The target is a probable nicotinate-nucleotide adenylyltransferase from Bombilactobacillus, a type of enzyme that helps make NAD. Its binding site combines glycine-rich and hydrophobic strands with surrounding loops and helices that offer polar, charged and aromatic side chains.

Target sequence: MQSEVHQTIQTKPQLQTAQTDHHQRIGIMGGTFNPPHIGHLMVADQVMSQLGLNKIIFIPDANPPHVDHKTSIDVNDRVEMVRRAIIDHIHFELGLMEVHRGGVSYTYNTLKELTTAHPENKYYLIIGGDMVDYLPKWYKVDEIVKMVQLVGVCRKGYEKSSRYPIMWVNMPKTDVSSTWIRQTLQHGGSVRYFVPDLVLSYIEEKGLYQHAAQGNN

The starting binder is a 64-residue, three-helix miniprotein: MDDLSPEELAELAVELFEAVFDDSPGAEEFLRRVVTLARSDDEAAREEAREILRSVMRRLAESR

Predicted starting complex, target first:
Amino acid sequence: MQSEVHQTIQTKPQLQTAQTDHHQRIGIMGGTFNPPHIGHLMVADQVMSQLGLNKIIFIPDANPPHVDHKTSIDVNDRVEMVRRAIIDHIHFELGLMEVHRGGVSYTYNTLKELTTAHPENKYYLIIGGDMVDYLPKWYKVDEIVKMVQLVGVCRKGYEKSSRYPIMWVNMPKTDVSSTWIRQTLQHGGSVRYFVPDLVLSYIEEKGLYQHAAQGNN
Amino acid sequence: MDDLSPEELAELAVELFEAVFDDSPGAEEFLRRVVTLARSDDEAAREEAREILRSVMRRLAESR
Repeated sequence: MQSEVHQTIQTKPQLQTAQTDHHQRIGIMGGTFNPPHIGHLMVADQVMSQLGLNKIIFIPDANPPHVDHKTSIDVNDRVEMVRRAIIDHIHFELGLMEVHRGGVSYTYNTLKELTTAHPENKYYLIIGGDMVDYLPKWYKVDEIVKMVQLVGVCRKGYEKSSRYPIMWVNMPKTDVSSTWIRQTLQHGGSVRYFVPDLVLSYIEEKGLYQHAAQGNN
Repeated sequence: MDDLSPEELAELAVELFEAVFDDSPGAEEFLRRVVTLARSDDEAAREEAREILRSVMRRLAESR
């Protein structure tokens, strides 16, 4: 005897607008993004999918800590490149609070702003597993861990012990780096597939990262 | 490392962080802290920066 009871799952509560369910689980991906690349996107997507987050907010910094002022990329270019990098992922968003604030932003200040504006949300701060040993040196880390869940990303088996609670997300290691991309472009090399196509188009349009002998720099 | 100017110590920090961490999530936050310490007028802060950089250099040596 076969039961034909198909329970139609009512998804109206899940389909109700954010107005009726104000709790969102949100990942935070900070960085310079000079440029953004596939490694950033893969980490963000894996954290979102493995933890079941509603979205990831990419937050470019306004003034990165580098001392190389001769090759500084305008913050507006970095913002546009991030916008292009994430445009095809409906759950990735661009957060401009650090850019609008200007100056030096510590992660504490950004998280305080977010949690104050949206106390109903739960935030997940994405860090590389290789940063875990250095968390005690972060500005106001003891306050940070009260506001957010830290998410460490590493290859399986490379999780580190910590005095702070770390939620681990495992994924294959990627050796894609912004430094390698910038150096490759300076020497006239190709970075296709290391950056999204729309980001590469923007780099070419604007002549970013070009070797001085090849351009009018 | 003890004979580097504050600017030279900050430049070393940037180079080491790029070599060890590159743009791993959170690396910029940590580097920002170390650069601030390296450029401080306070010798104790600069010595803290040096201790951090020695730790990062040991990590680099162990990964090679």

Every structure and outcome here comes from computer prediction, with nothing measured in the lab. Each design adds mutations to the template, the best binder so far.

## Design 1: S24V/L31F

Binder S24, in the loop between the first two helices, hydrogen-bonds to target D130, while L31 in helix 2 rests against target P65. Predicted affinity decreases with S24V/L31F.

V24 trades the hydrogen bond for contact with target G128 and M131, and F31 stays against P65. Losing the serine hydroxyl may be the cost, though the bulkier phenylalanine could contribute.

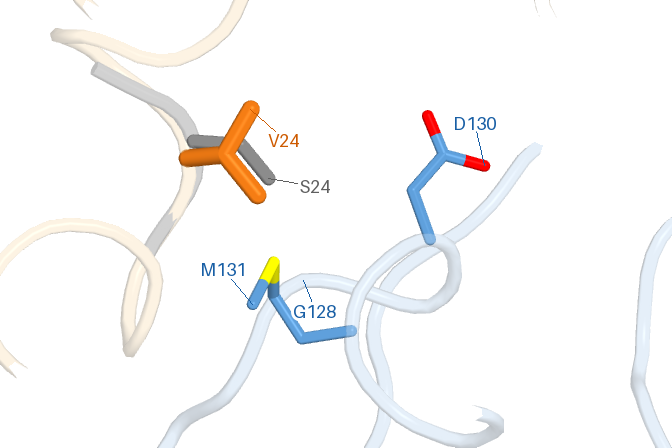
S24V, with the old side chain in gray, the new one in orange, and target G128, D130 and M131 in blue. The close-ups each come from a single predicted structure, whose polar contacts are dashed; a bond that most other predictions lack is treated as absent in the text.

## Design 2: D23K/E28R

This pair reverses two binder charges. Loop residue D23 hydrogen-bonds to target H37, H40 and S178, and E28 in helix 2 to target T32. Predicted affinity decreases sharply.

The binder can no longer be placed reliably, leaving no new contacts to interpret. Long, positive side chains plausibly fit poorly where carboxylates accepted hydrogen bonds.

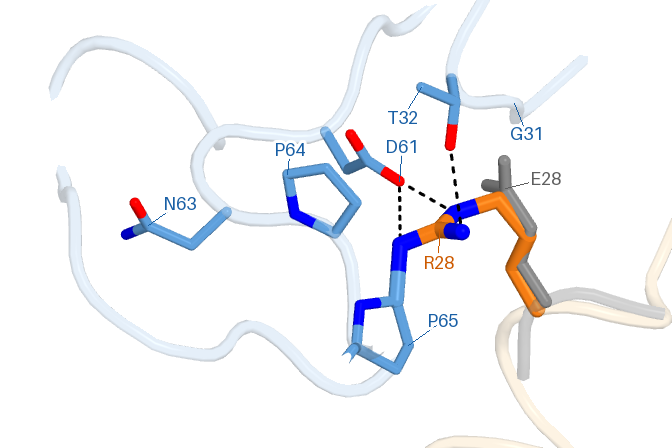
E28R with target G31, T32, D61 and P65.

## Design 3: D23H/R59V

Histidine replaces binder D23 beside the target histidines, and valine replaces helix 3's R59, which hydrogen-bonds to the backbone of target D130. The result is a large decrease in predicted affinity.

H23 only grazes target K173 through V176, and V59 hardly reaches target Y134. Both positions lose their polar contacts, so either could be responsible.

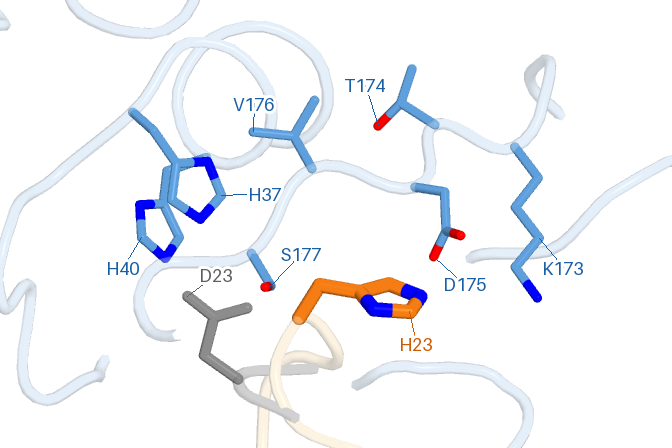
D23H with target H37, H40 and K173 through S177.

## Design 4: F21R/R33Q

Binder F21 in helix 1 lies against target D130, M131 and Y134, whereas R33 in helix 2 just brushes target K137. With F21R/R33Q, predicted affinity decreases steeply.

The prediction settles on no dependable arrangement. A likely problem is putting a charge where an aromatic ring covered methionine and tyrosine.

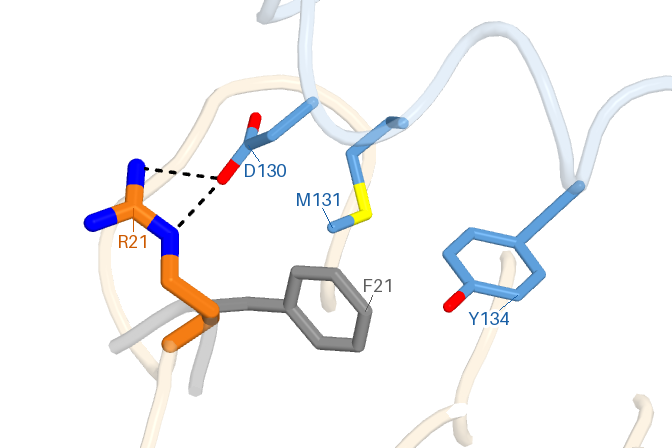
F21R with target D130, M131 and Y134.

## Design 5: F21K/I52E

Here lysine replaces the same binder ring, and glutamate replaces I52, a helix 3 residue touching target K137. Predicted affinity again decreases greatly.

K21 forms a salt bridge with target D130 but loses Y134. E52 pairs with target K137, while binder E48 loses its own bridge to that lysine. The new charge pairs apparently cannot replace the hydrophobic packing.

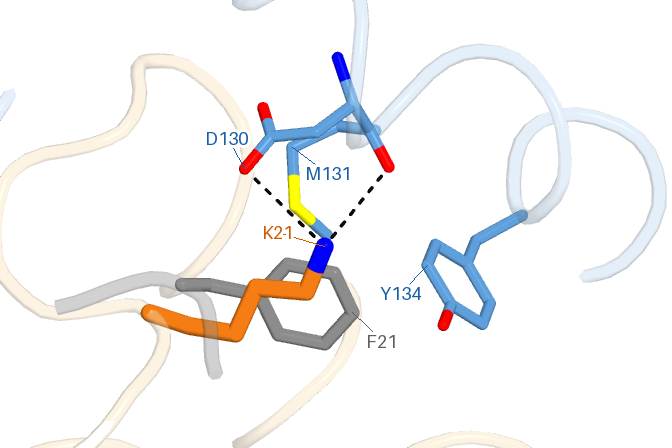
F21K beside target D130, M131 and Y134.

## Design 6: D23A/V35L

D23A removes the binder carboxylate that engages target H37, H40 and S178, and V35L enlarges a helix 2 residue at the fringe of target P65. Together they bring a large decrease in predicted affinity.

L35 now sits against P65, but A23 makes only glancing contact with target V176 and S177. The loop mutation is the likelier cause, through lost contacts or altered backbone preferences.

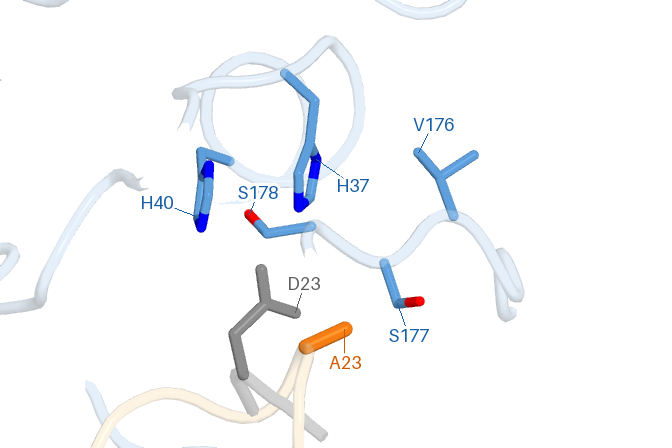
D23A with target H37, H40, V176, S177 and S178.

## Design 7: E28D/R33Q

E28D shortens the binder acid that contacts target G31, T32 and P65. R33Q, at the edge of target K137, returns with this different partner. Predicted affinity increases, and E28D/R33Q becomes the template.

D28 keeps the hydrogen bonds to T32. Q33 nestles against target Y106, W138 and Y139 and hydrogen-bonds to the backbone of K137 and Y139. A neutral amide may suit this aromatic patch, next to a lysine, better than arginine does, although neither mutation is tested alone. The result also points to F21R as the trouble in design 4.

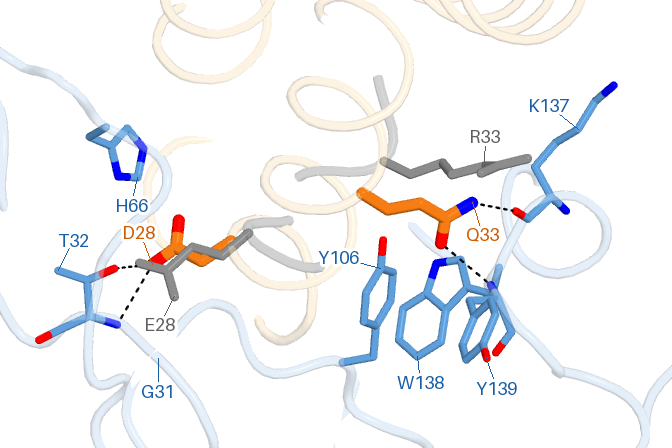
E28D/R33Q with target G31, T32, Y106, K137, W138 and Y139.

## Design 8: E18N/P25W

In the new template, binder E18 in helix 1 touches target H66. Loop residue P25 fits against target I126, I127 and G128, with a backbone hydrogen bond to G128. E18N/P25W decreases predicted affinity by a wide margin.

N18 has no lasting contact. W25 reaches target M29, I126 and I127 but loses the backbone bond, suggesting that a large ring cannot stand in for proline's compact, rigid shape.

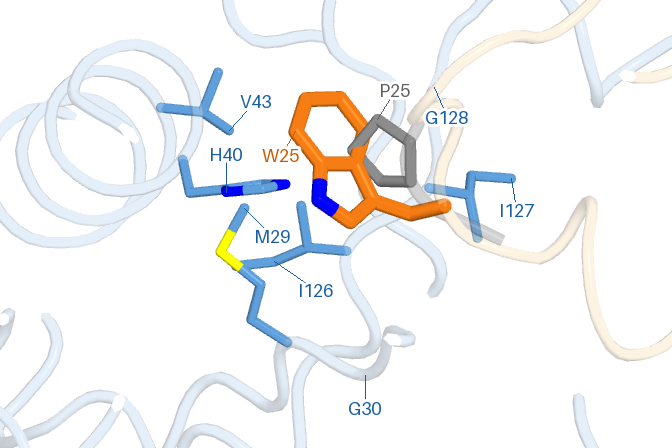
P25W among target M29, I126, I127 and G128.

## Design 9: D22L/Q33E

Binder loop residue D22 hydrogen-bonds to target S177 and T179, while Q33 occupies the aromatic patch. Changing them to leucine and glutamate produces a steep decrease in predicted affinity.

L22 still touches S177, but its side chain cannot hydrogen-bond. E33 loses target W138 and the bond to the K137 backbone, perhaps because glutamate lacks glutamine's hydrogen-bond donor. Both losses could matter.

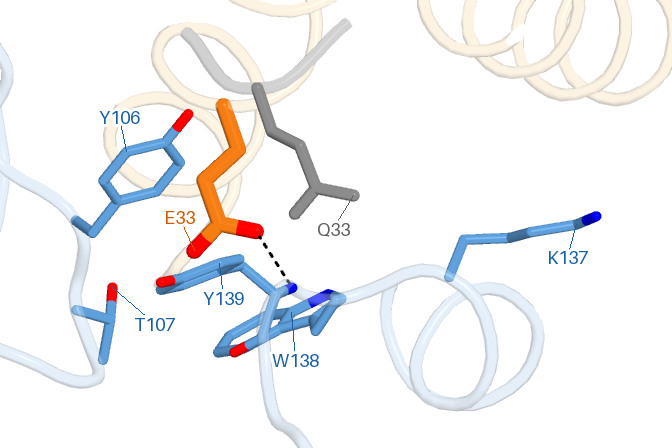
Q33E with target Y106, K137, W138 and Y139.

## Design 10: R32Y/I52K

Binder R32 in helix 2 forms salt bridges with target D61 and E98, and I52 leans on target K137. Predicted affinity decreases substantially with R32Y/I52K.

Y32 gains a hydrogen bond to the backbone of target N63 but gives up the bridges. K52 scarcely contacts K137, and replacing a hydrophobic neighbor of that lysine with a like charge may be costly.

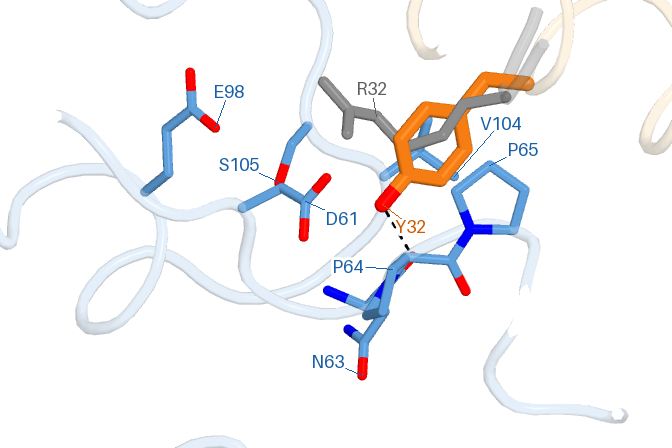
R32Y with target D61, N63, P65, E98, V104 and S105.

## Design 11: D23I/R59E

Isoleucine replaces binder D23, the partner of target H37, H40 and S178. Glutamate replaces R59, which in this template bridges to target D133 and lies near K160. There is a large decrease in predicted affinity.

The binder shifts, with I23 against target M29, H40, V43 and G128, and binder S24 loses its bond to target D130. E59 pairs with K160 but sits near the negative D133. The branched, hydrophobic isoleucine may pull the loop out of position.

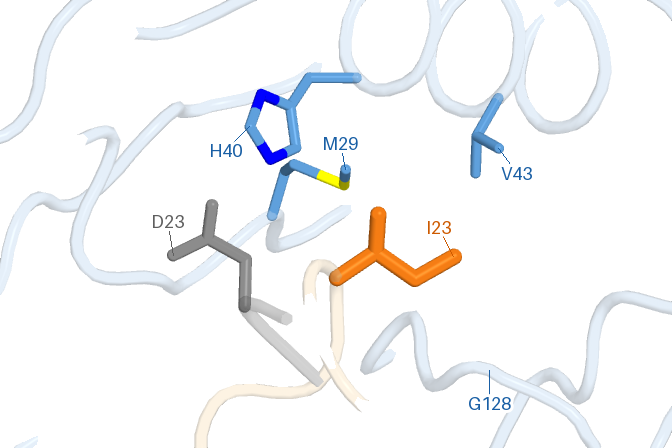
D23I, with the old binder overlaid on the new pose, near target M29, H40, V43 and G128.

## Design 12: D23G/A45D

D23G removes the binder side chain facing target H37, H40 and S178 altogether, while A45D changes a helix 3 position outside the interface. Predicted affinity is essentially unchanged, and the template stays.

Neither new residue makes a persistent contact, so D23's hydrogen bonds appear dispensable here. The contacts do not explain why. One possibility is that the loop needs a turn that glycine and aspartate adopt more easily than the other residues tried.

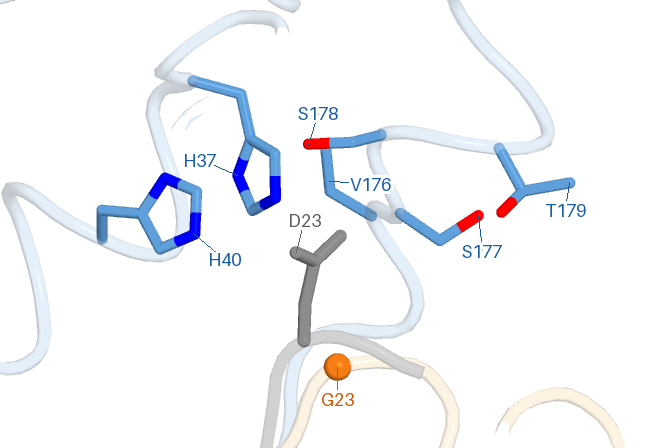
D23G with target H37, H40 and V176 through T179.

## Design 13: R32Q/T36A

Binder R32 bridges to target D61 and E98 and hydrogen-bonds to the S105 backbone. One helical turn along, T36 lightly touches target V104 and Y106. With R32Q/T36A, predicted affinity increases, and both mutations join the template.

Q32 hydrogen-bonds to D61, keeps the S105 bond and rests against target P65, while A36 only skims Y106. Binder E18 also gains a salt bridge to target R182. Glutamine may be cheaper to bury than arginine, but its effect cannot be separated from that of T36A.

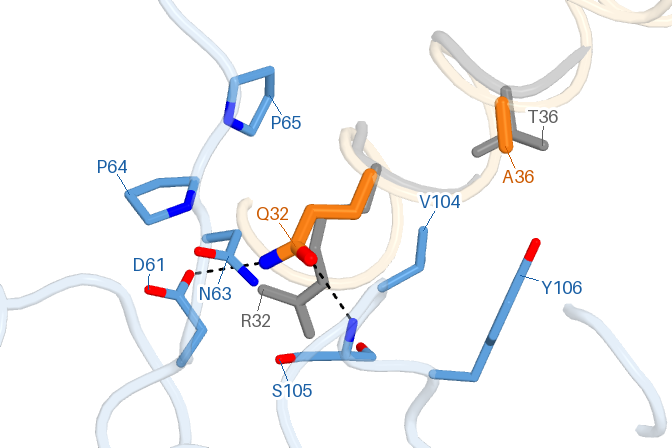
R32Q/T36A with target D61, P65, V104, S105 and Y106.

## Design 14: E29G/Q32A

These mutations trim the binder's second helix. E29 touches target G30 and hydrogen-bonds to the G31 backbone, close to the negative E98, while Q32 bonds to target D61 and S105. Predicted affinity holds about level, so the template is kept.

G29 has only faint contact with target T107, and A32 retains P65. Relief of charge repulsion might offset the lost hydrogen bonds, or those bonds may contribute little.

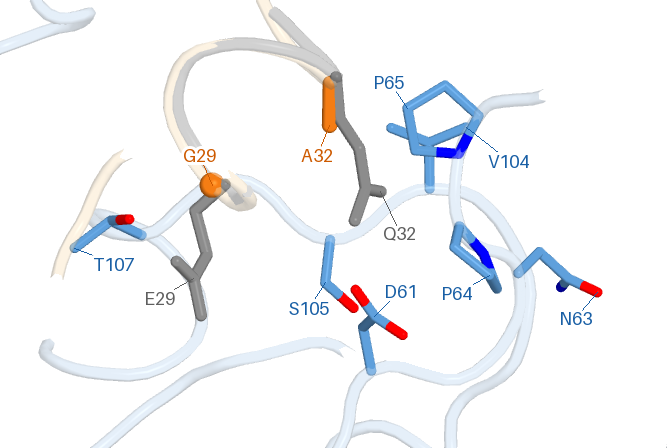
E29G/Q32A with target D61, P65, S105 and T107.

## Design 15: E11Q/S55D

Binder E11 in helix 1 touches target V67, and S55 in helix 3 hydrogen-bonds to target Y134. E11Q/S55D leaves predicted affinity about the same and is not carried forward.

Q11 keeps V67 and adds a hydrogen bond to target H69, while D55 both bonds to and lies against Y134. Such peripheral contacts may gain little over contact with water.

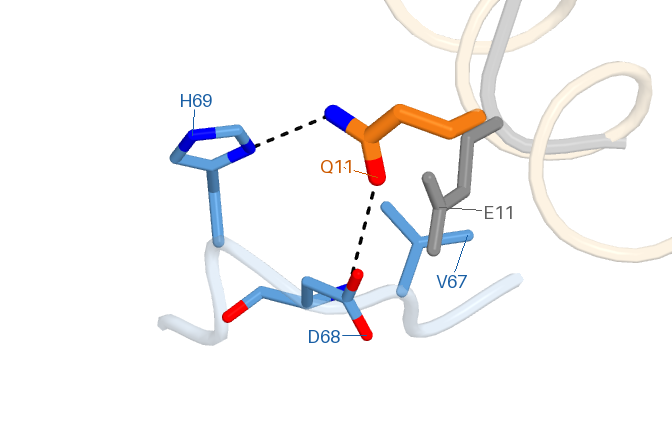
E11Q with target V67, D68 and H69.

## What this target wants

The best binder is design 13, which carries E28D/R32Q/R33Q/T36A and shows a large increase in predicted affinity over the start, with a confidently modelled interface.

Final sequence: MDDLSPEELAELAVELFEAVFDDSPGADEFLQQVVALARSDDEAAREEAREILRSVMRRLAESR

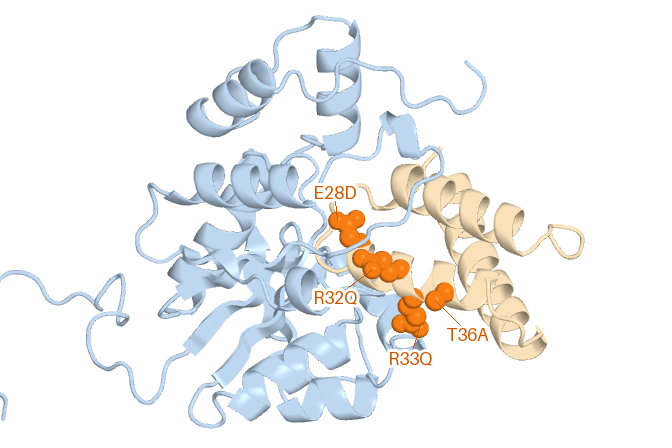
The final complex, with the target in pale blue, the binder in pale orange and the mutated side chains as orange spheres.

Because mutations come in pairs, preferences at single positions remain inferences. The predictions favor a compact binder loop: D22 bonding to target S177 and T179, aspartate or glycine at 23, S24 bonding to target D130, and P25 against the target's I126 to G128 strand. They also favor keeping aromatic F21 on target M131 and Y134, and hydrophobic I52 beside target K137.

Along binder helix 2, the favored combination is a short acid at 28 for target T32, glutamine at 33 for the aromatic patch, and a modest, neutral residue at 32 alongside alanine at 36. The predictions argue against bulky or hydrophobic replacements in the loop, and against charges at binder positions 21 and 52, even when they create new salt bridges.